The binder covers a mostly helical surface of a HEPN domain-containing protein, where a patch of aromatic and aliphatic side chains lies between charged and polar ones. It lays two helices across this surface. The structures here are models, so every effect on binding should be read as a prediction, not a measurement.

Target sequence: MKGEAIASLVKTGELRLKQLDKERVKSAIAFAETNARVAKTFPLNEESATIIFSAVYESVRQLGMAKWWLLGYDPSNHGITLDLLKEMDIKDKVKLNYLDRFKSIRHDAHYRVVMASLSQAKEIIDFWETSGKQILEILKLAVK

Starting binder: SVKALKKAKDKALKELRKDGKPLTERALAKGNEDAAEDVKEQYKSIIESYDFFVEIVVKKKKKQ

In silico complex, binder last:
């Protein structure tokens, strides 16, 4: 995301300046790892699919927040939280195109009570195990 | 089953609380009260999310 777009988001109040706090970033990374792991304590089936999807999505969201915090910003809404992840230099970058769909699925589950399918839960788990872990390693190096 | 979901939730919440405590304590040991409060709020938020979605699933099963 370009500096002009960031400045516009600050002007509209969608981003706030936030002094970099490495402890906060490290905690978000640790949270994302733990939460993705504990989400798998639920049985992987249609009954629990929405619970698992929503939990793994939260881990992904925390990586997005950590990226903004590393740059000295704090998103004030859910709409832009994941945007910096879409540009990350990882293997198989095409999977980053799924982030907007994951966001919509999570939104519909919370506000419209439209349950996630087992297939969608498996898809976000696969995303975490492939793209998410690469993002995690990049963030860990950046916060050193 | 409802029992299995609640058991899985209880296990997940126990592990999240266990993970969050040392992160909070580390921030406080460095005098960083803002970071400690952020960690607490972050873990509280996810615990509430688990409660919310388990309850939605339980309610949906009761209506069937």
């Amino acid at each position: 995301m370009k500096g002009e777009a960031i400045a516009s988001l600050v002007k509209t109040g969608e981003l706030r300046l936030k002094q970099l706090d490495k402890e906060r970033v490290k905690s978000a990374i640790a949270f994302a790892e733990t939460n993705a792991r504990v989400a798998k304590t639920f049985p992987l089936n249609e009954e629990s699919a929405t619970i698992i999807f929503s939990a793994v999505y939260e881990s992904v969201r925390q990586l997005g927040m950590a990226k903004w915090w590393l740059l000295g910003y704090d998103p004030s809404n859910h709409g832009i939280t994941l945007d910096l992840l879409k540009e990350m230099d990882i293997k198989d970058k095409v999977k980053l195109n799924y982030l907007d769909r994951f966001k919509s699925i999570r939104h519909d589950a919370h506000y419209r009570v439209v349950m996630a399918s087992l297939s969608q839960a498996k898809e976000i788990i696969d995303f975490w195990e492939t793209s998410g872990k690469q993002i995690l390693e990049i963030l860990k190096l950046a916060v050193k | 089953s409802v029992k299995a979901l609640k058991k899985a939730k209880d296990k997940a919440l126990k592990e999240l609380r266990k993970d969050g405590k040392p992160l909070t304590e580390r921030a406080l040991a460095k005098g960083n009260e803002d970071a400690a409060e952020d960690v607490k709020e972050q873990y509280k938020s996810i615990i509430e999310s688990y409660d919310f979605f388990v309850e939605i699933v339980v309610k949906k099963k009761k209506k069937q």

Each design is built from the current lead and compared with it, beginning with the starting binder. Swapped residues always belong to the binder, and the residues they touch belong to the target.

## Design 1

We put serine in place of Leu5, tryptophan in place of Ile56 and asparagine in place of Lys61. Leu5 and Lys61 lie against target Glu47, the lysine forming a salt bridge, and Ile56 touches Met115. The combination is predicted to be strongly deleterious. No reliable pose emerges, so the cause is unclear.

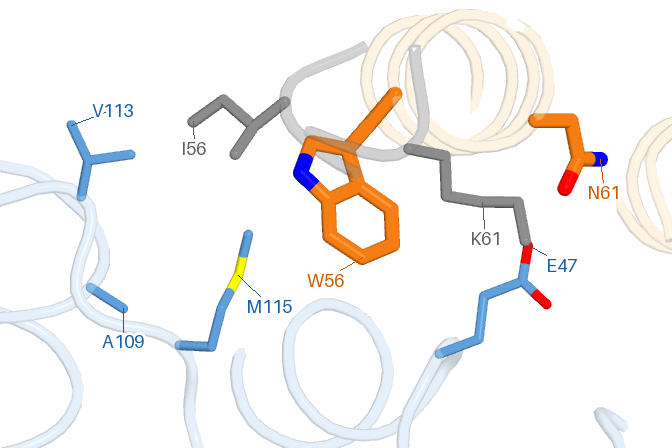
Tryptophan at 56 and asparagine at 61 near target Glu47 and Met115, with old side chains gray, new ones orange and target residues blue. Only one of the repeated predictions is pictured each time, with dashes for its possible hydrogen bonds; only those that persist from model to model count as bonds in the text.

## Design 2

Next come lysine in place of Arg26, leucine in place of Phe53 and threonine in place of Val57. Arg26 grazes target Glu23, Val57 touches Ile51, and Phe53 reaches Thr50, Ile51, Ser54, Arg106, Ala109 and His110. These swaps are predicted to impair binding severely. Lys26 finds no stable partner, Leu53 keeps only Ile51 and Ser54, and Thr57 meets Met115. Binder Val54 also leaves Phe42 and Ile51, so thinner packing may contribute.

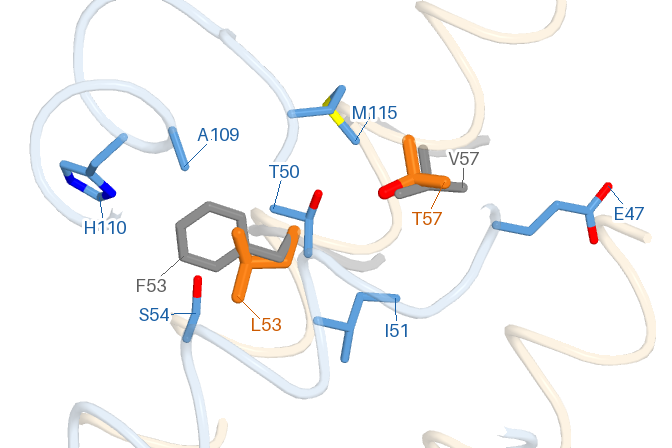
Leucine at 53 and threonine at 57 near target Ile51, Ser54 and Met115.

## Design 3

This design has threonine in place of Ala12 and glutamine in place of Leu16. Both original residues rest on target Val38, and Leu16 also meets Asn35. The pair is predicted to be highly deleterious. The model cannot place the binder with confidence; polar groups may sit poorly against the valine.

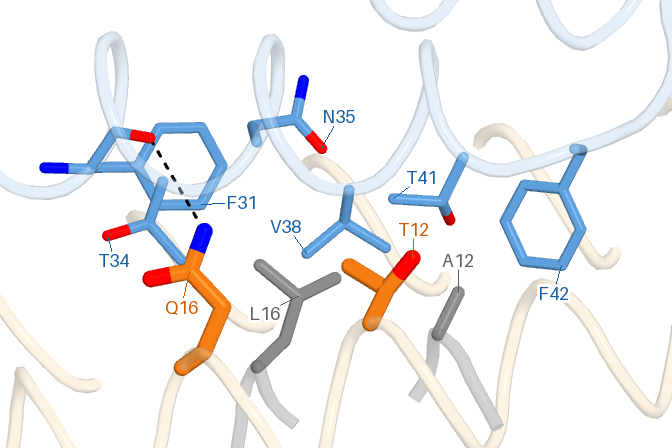
Threonine at 12 and glutamine at 16 near target Asn35 and Val38.

## Design 4

Here we have tyrosine in place of Glu15, leucine in place of Tyr43 and isoleucine in place of Lys60. Glu15 pairs with target Arg37 and touches Val38, Tyr43 lies on Phe31, and Lys60 on Met115. Binding is predicted to be badly impaired. The pose is uncertain, though giving up a salt bridge and a contact between rings could matter.

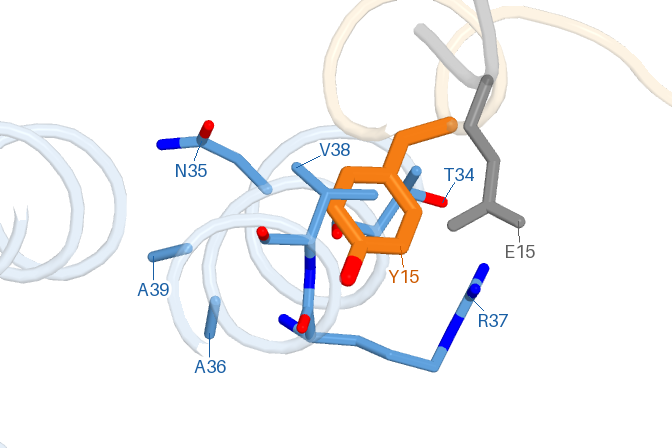
Tyrosine at 15, overlaid on the earlier pose, near target Arg37 and Val38.

## Design 5

Now take tyrosine in place of Lys9, which brushes target Phe42, and methionine in place of Tyr50, which hydrogen-bonds to Asn35 and contacts Phe42, Ile51 and Ala55. Together they are predicted to be neutral, and the current lead stays. Met50 retains only Phe42, but Tyr9 and binder Leu5 and Ala12 now press on that ring too, perhaps compensating.

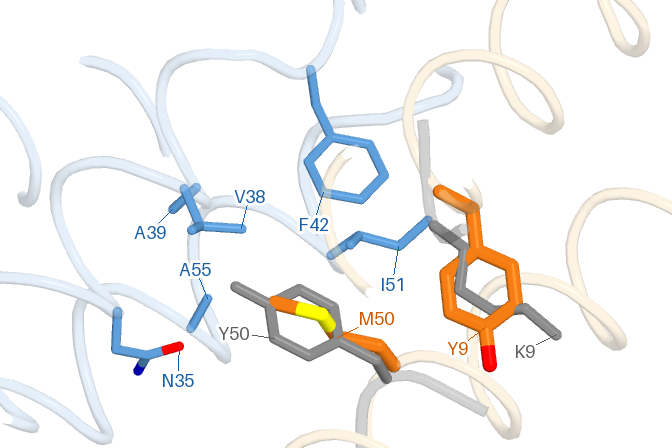
Methionine at 50 and tyrosine at 9 near target Asn35, Phe42 and Ile51.

## Design 6

We try serine in place of Ala35, glutamate in place of Asp38 and glutamate in place of Lys60. Ala35 skims target Asp21, Glu23 and Arg24, Asp38 forms a salt bridge with Arg24, and Lys60 touches Met115. The set is predicted to be sharply deleterious. Without a dependable pose, contacts cannot explain why.

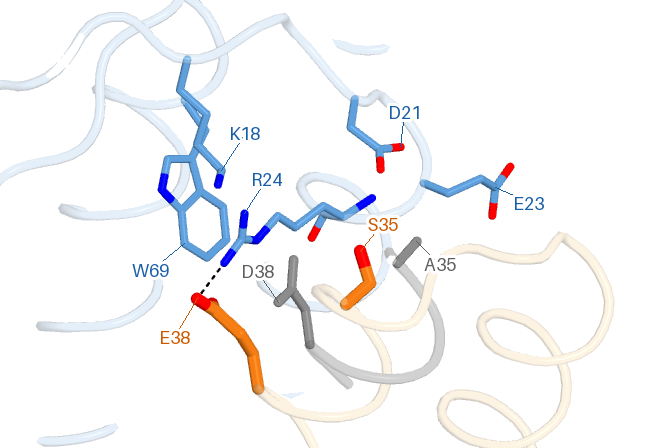
Glutamate at 38 and serine at 35 near target Asp21, Glu23 and Arg24.

## Design 7

Glutamate in place of Asp38 returns, with phenylalanine in place of Tyr43 and glutamate in place of Ile56. The originals touch target Arg24, Phe31 and Met115, respectively. This trio is predicted to be neutral and is not kept. Glu38 reaches Arg24 and Trp69 without the salt bridge, Phe43 stays on Phe31, and Glu56 meets Val113 and Met115. Glutamate at 38 can evidently be tolerated, and the ring at 43 may suffice without its hydroxyl.

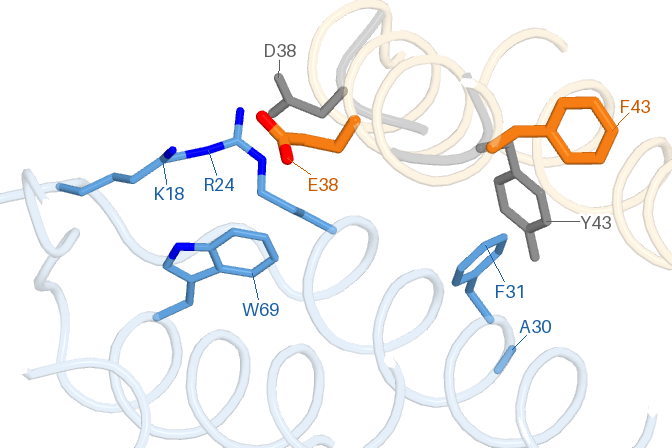
Glutamate at 38 and phenylalanine at 43 near target Arg24, Phe31 and Trp69.

## Design 8

This one carries tyrosine in place of Lys9, isoleucine in place of Ala12 and glutamine in place of Arg26. Ala12 sits on target Val38, while Lys9 and Arg26 only graze Phe42 and Glu23. The swaps are predicted to impair binding greatly. No trustworthy pose results. Since Tyr9 is tolerated in design 5, suspicion falls on the other two.

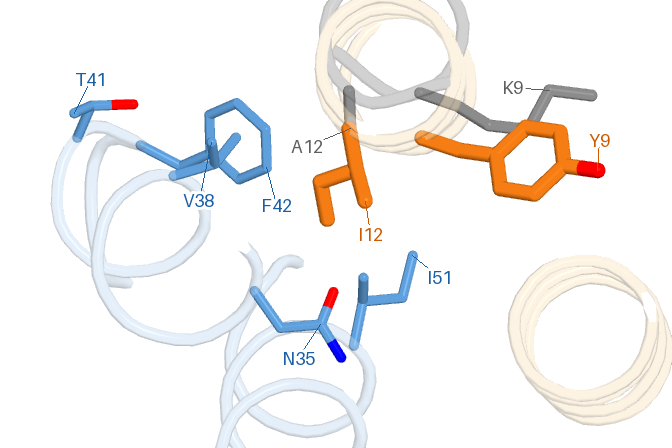
Isoleucine at 12 and tyrosine at 9 near target Val38 and Phe42.

## Design 9

Consider valine in place of Ala12, on target Val38, with isoleucine in place of Leu23, on Ser27 and Ala30. The pair is predicted to be deleterious. Val12 adds Phe42 and Ile23 trades Ala30 for Glu23, but binder Glu15 loses its salt bridge to Arg37. Extra bulk at 12 may shift the first helix.

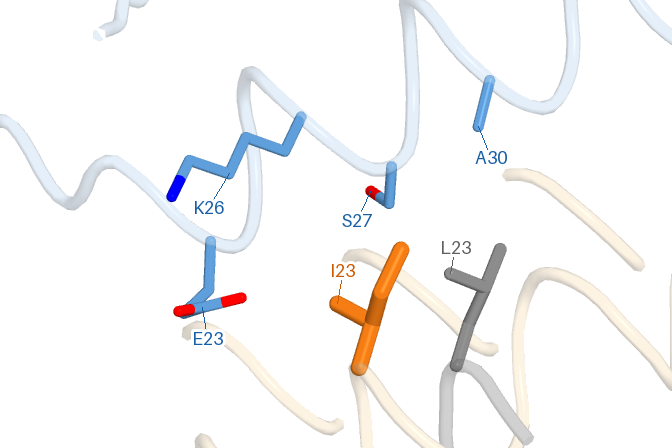
Isoleucine at 23 near target Glu23, Ser27 and Ala30.

## Design 10

We put isoleucine in place of Lys11, which touches target Thr41, and aspartate in place of Val39, which hardly reaches Ser27. Binding is predicted to be heavily impaired. No convincing pose is found. A charge at 39 might disturb the binder's own packing, but that is conjecture.

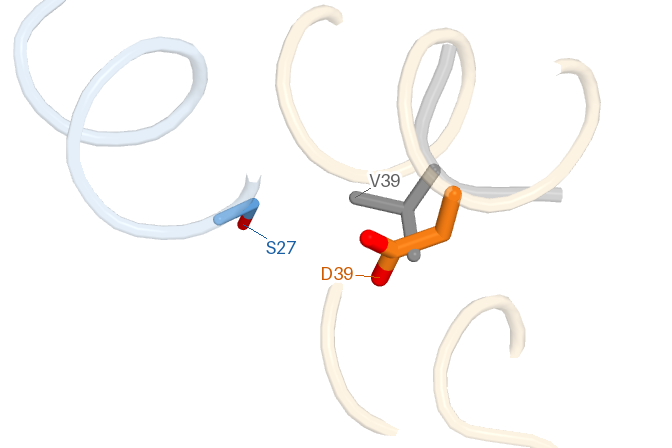
Aspartate at 39, overlaid on the earlier pose, near target Ser27.

## Design 11

Next is tyrosine in place of Asp38, with isoleucine in place of Lys61. The originals form salt bridges with target Arg24 and Glu47, respectively. The pair is predicted to improve binding, and becomes the current lead. Tyr38 spreads across Arg24, Ser27, Ala28 and Trp69 and hydrogen-bonds to Gln62, while Ile61 still touches Glu47. A broad ring with a polar tip plausibly repays the lost charge pairs, though neither swap is tested alone.

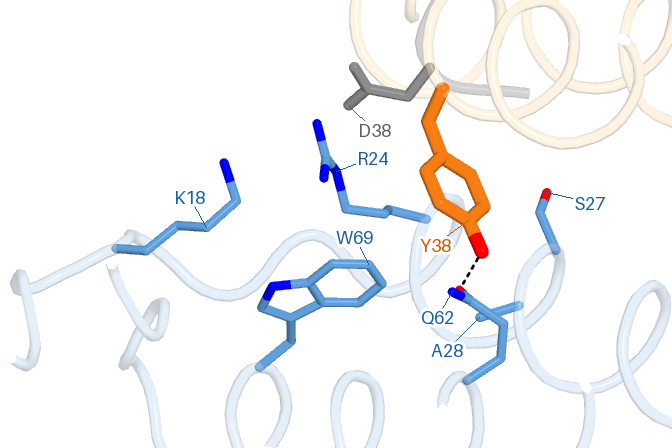
Tyrosine at 38 among target Arg24, Ser27, Ala28, Gln62 and Trp69.

## Design 12

Here we have glutamate in place of Ala27, which brushes target Glu23, and glutamine in place of Tyr50, which spans Asn35, Phe42, Ile51 and Ala55. This is predicted to be strongly deleterious. The pose is unresolved. Repulsion from Glu23 and a polar amide in the hydrophobic patch are both possible causes.

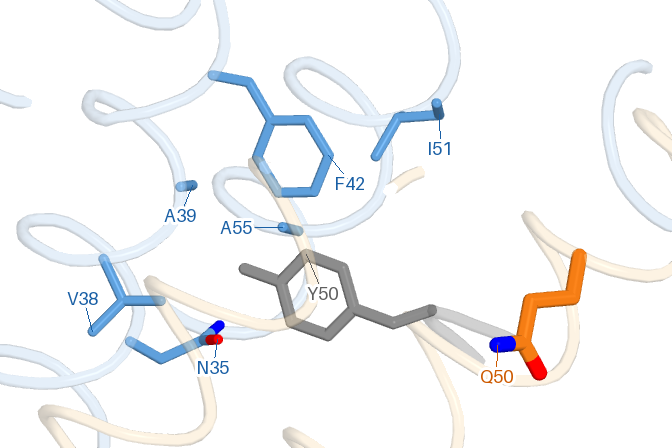
Glutamine at 50, overlaid on the earlier pose, near target Asn35, Phe42 and Ile51.

## Design 13

Now try serine in place of Ala8, on target Phe42, and leucine in place of Phe53, which stretches from Ile51 to His110. The result is predicted to be neutral, leaving the current lead unchanged. Ser8 keeps Phe42 and hydrogen-bonds to the Thr41 backbone, while Leu53 holds only Ile51. Either the new bond compensates, or the phenylalanine's wide reach matters little.

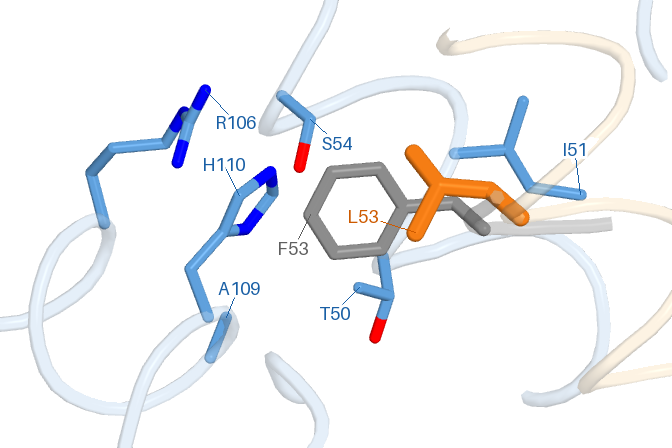
Leucine at 53 near target Thr50, Ile51 and His110.

## Design 14

This design has tryptophan in place of Ala8, against target Phe42, and tyrosine in place of Val57, against Ile51 and Met115. These swaps are predicted to impair binding. Trp8 adds Pro43 and Tyr57 hydrogen-bonds to Glu47, yet binder Glu15 loses its bridge to Arg37 and Tyr50 its bond to Asn35. The large rings may nudge both helices out of position.

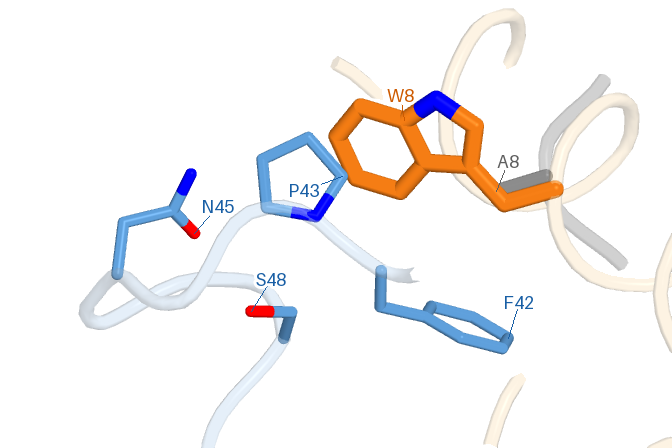
Tryptophan at 8 near target Phe42 and Pro43.

## Design 15

We put phenylalanine in place of Ala8, on target Phe42, and valine in place of Phe53, with its broad footprint around Ile51. The pair is predicted to be severely deleterious. Phe8 reaches Phe42 and Ile51, and Val53 keeps Thr50 and Ile51, but binder Val54 and Val57 come off Ile51. Again, a ring at 8 may crowd the interface.

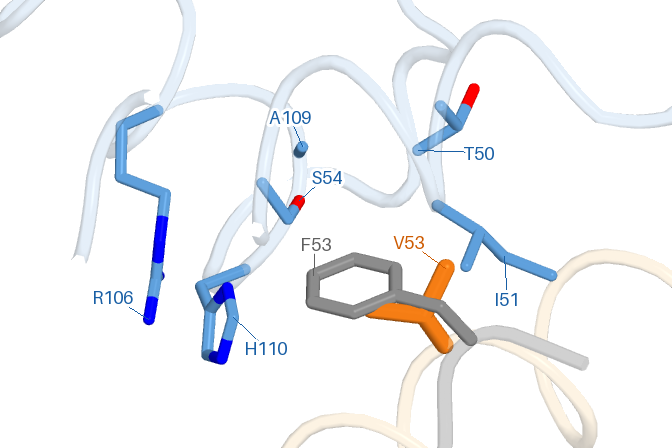
Valine at 53 near target Thr50, Ile51 and Ser54.

## Design 16

Next come glutamine in place of Ile46, leucine in place of Phe53 and threonine in place of Val57. Ile46 touches target Phe31, Asn35 and Glu58, Phe53 covers Ile51 and its surroundings, and Val57 meets Ile51 and Met115. The trio is predicted to be beneficial and takes over as the current lead.

Gln46 keeps Phe31 and Asn35, Leu53 rests on Ile51, and Thr57 touches Glu47. On the first helix, binder Lys9, Lys11 and Ala12 gain Phe42, Thr41 and Val38, respectively. Glutamine may suit its partly polar surroundings. Leu53 and Thr57 also appear in design 2, with a different partner swap and parent, so their effect probably depends on context.

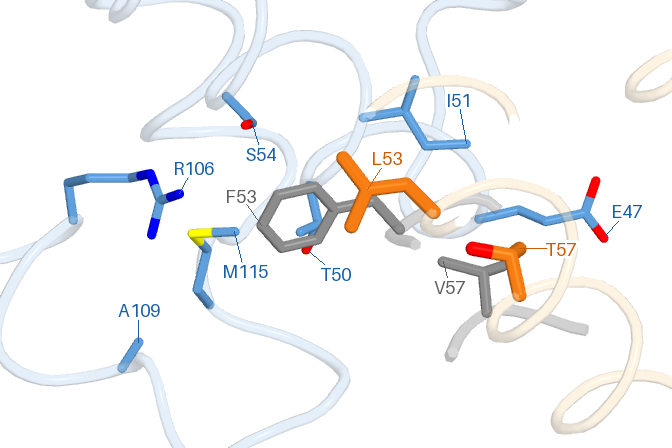
Leucine at 53 and threonine at 57 near target Glu47, Ile51 and Met115.

## Design 17

Consider lysine in place of Ala27, which skims target Glu23, and leucine in place of Tyr38, which touches Arg24, Ser27, Ala28, Gln62 and Trp69. Binding is predicted to be impaired. Lys27 gains a salt bridge to Glu23, but Leu38 retains only Arg24 and Trp69. The tyrosine's reach and hydrogen bond seem worth more than the new charge pair.

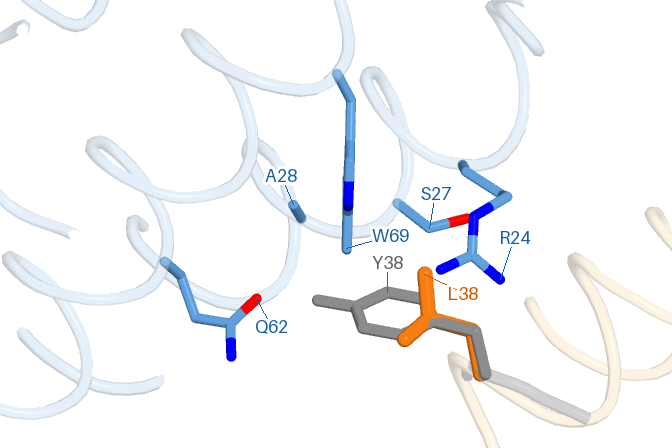
Leucine at 38 near target Arg24, Gln62 and Trp69.

## Design 18

Here we have leucine in place of Ala12, tryptophan in place of Glu15 and leucine in place of Ala35. Ala12 and Glu15 touch target Val38, Glu15 also pairs with Arg37, and Ala35 meets Glu23 and Arg24. The set is predicted to be highly deleterious. Leu12 adds Phe42, Trp15 lies on Arg37 and Val38 without a salt bridge, and Leu35 keeps the same partners. Crowding and the lost charge pair may both contribute.

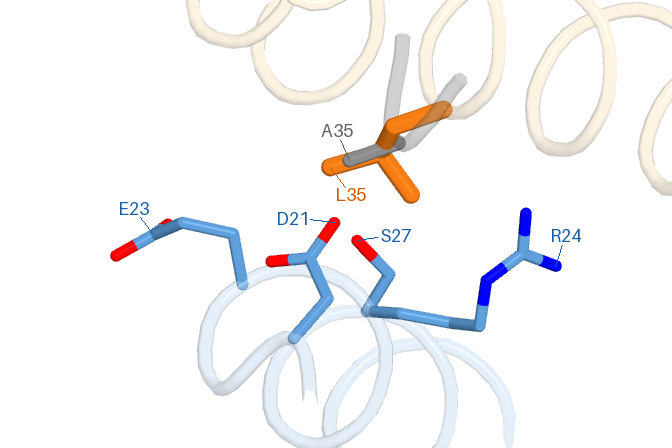
Leucine at 35 near target Glu23 and Arg24.

## Design 19

We try tyrosine in place of Leu23, now only grazing target Ser27 and Ala30, and aspartate in place of Thr57, on Glu47. The pair is predicted to impair binding. Tyr23 settles onto Ser27 and Ala30, but Asp57 makes only faint contacts, perhaps repelled by Glu47. Binder Tyr43 also loses a hydrogen bond to the Phe31 backbone.

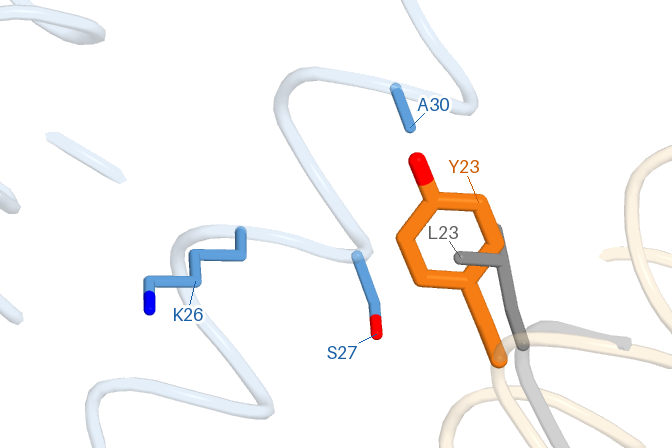
Tyrosine at 23 near target Ser27 and Ala30.

The best design overall is design 16, which carries Tyr38, Gln46, Leu53, Thr57 and Ile61. It has a confidently modelled interface and is predicted to improve binding greatly over the start.

Final binder: SVKALKKAKDKALKELRKDGKPLTERALAKGNEDAAEYVKEQYKSQIESYDFLVEITVKKIKKQ

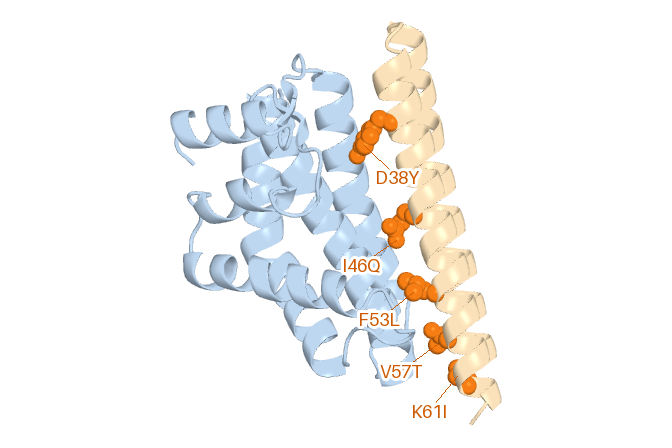
The whole final complex, target pale blue and binder pale orange, with side chains that differ from the start as orange spheres.

So what does this target want? Swaps always come in groups, so advice on any one position is an inference. The predictions favor hydrophobic cover for target Val38, Phe42 and Ile51, with binder Tyr50 at the center, bonded to Asn35 and supported by Leu53 and Val54. They favor small side chains at binder positions 8 and 12, and glutamate at 15 to pair with target Arg37. Farther along, they favor a ring at 43 and glutamine at 46 against target Phe31, and tyrosine at 38 to span Arg24 and Trp69 and bond to Gln62. Beside target Glu47, uncharged Thr57 and Ile61 serve well.

The predictions disfavor rings at binder position 8, anything larger than alanine at 12, loss of the acid at 15, glutamine at 50, and acids at 27 or 57, where they face target glutamates. Added contacts often come at the expense of established ones, so the favored side chains are those that leave both helices well seated.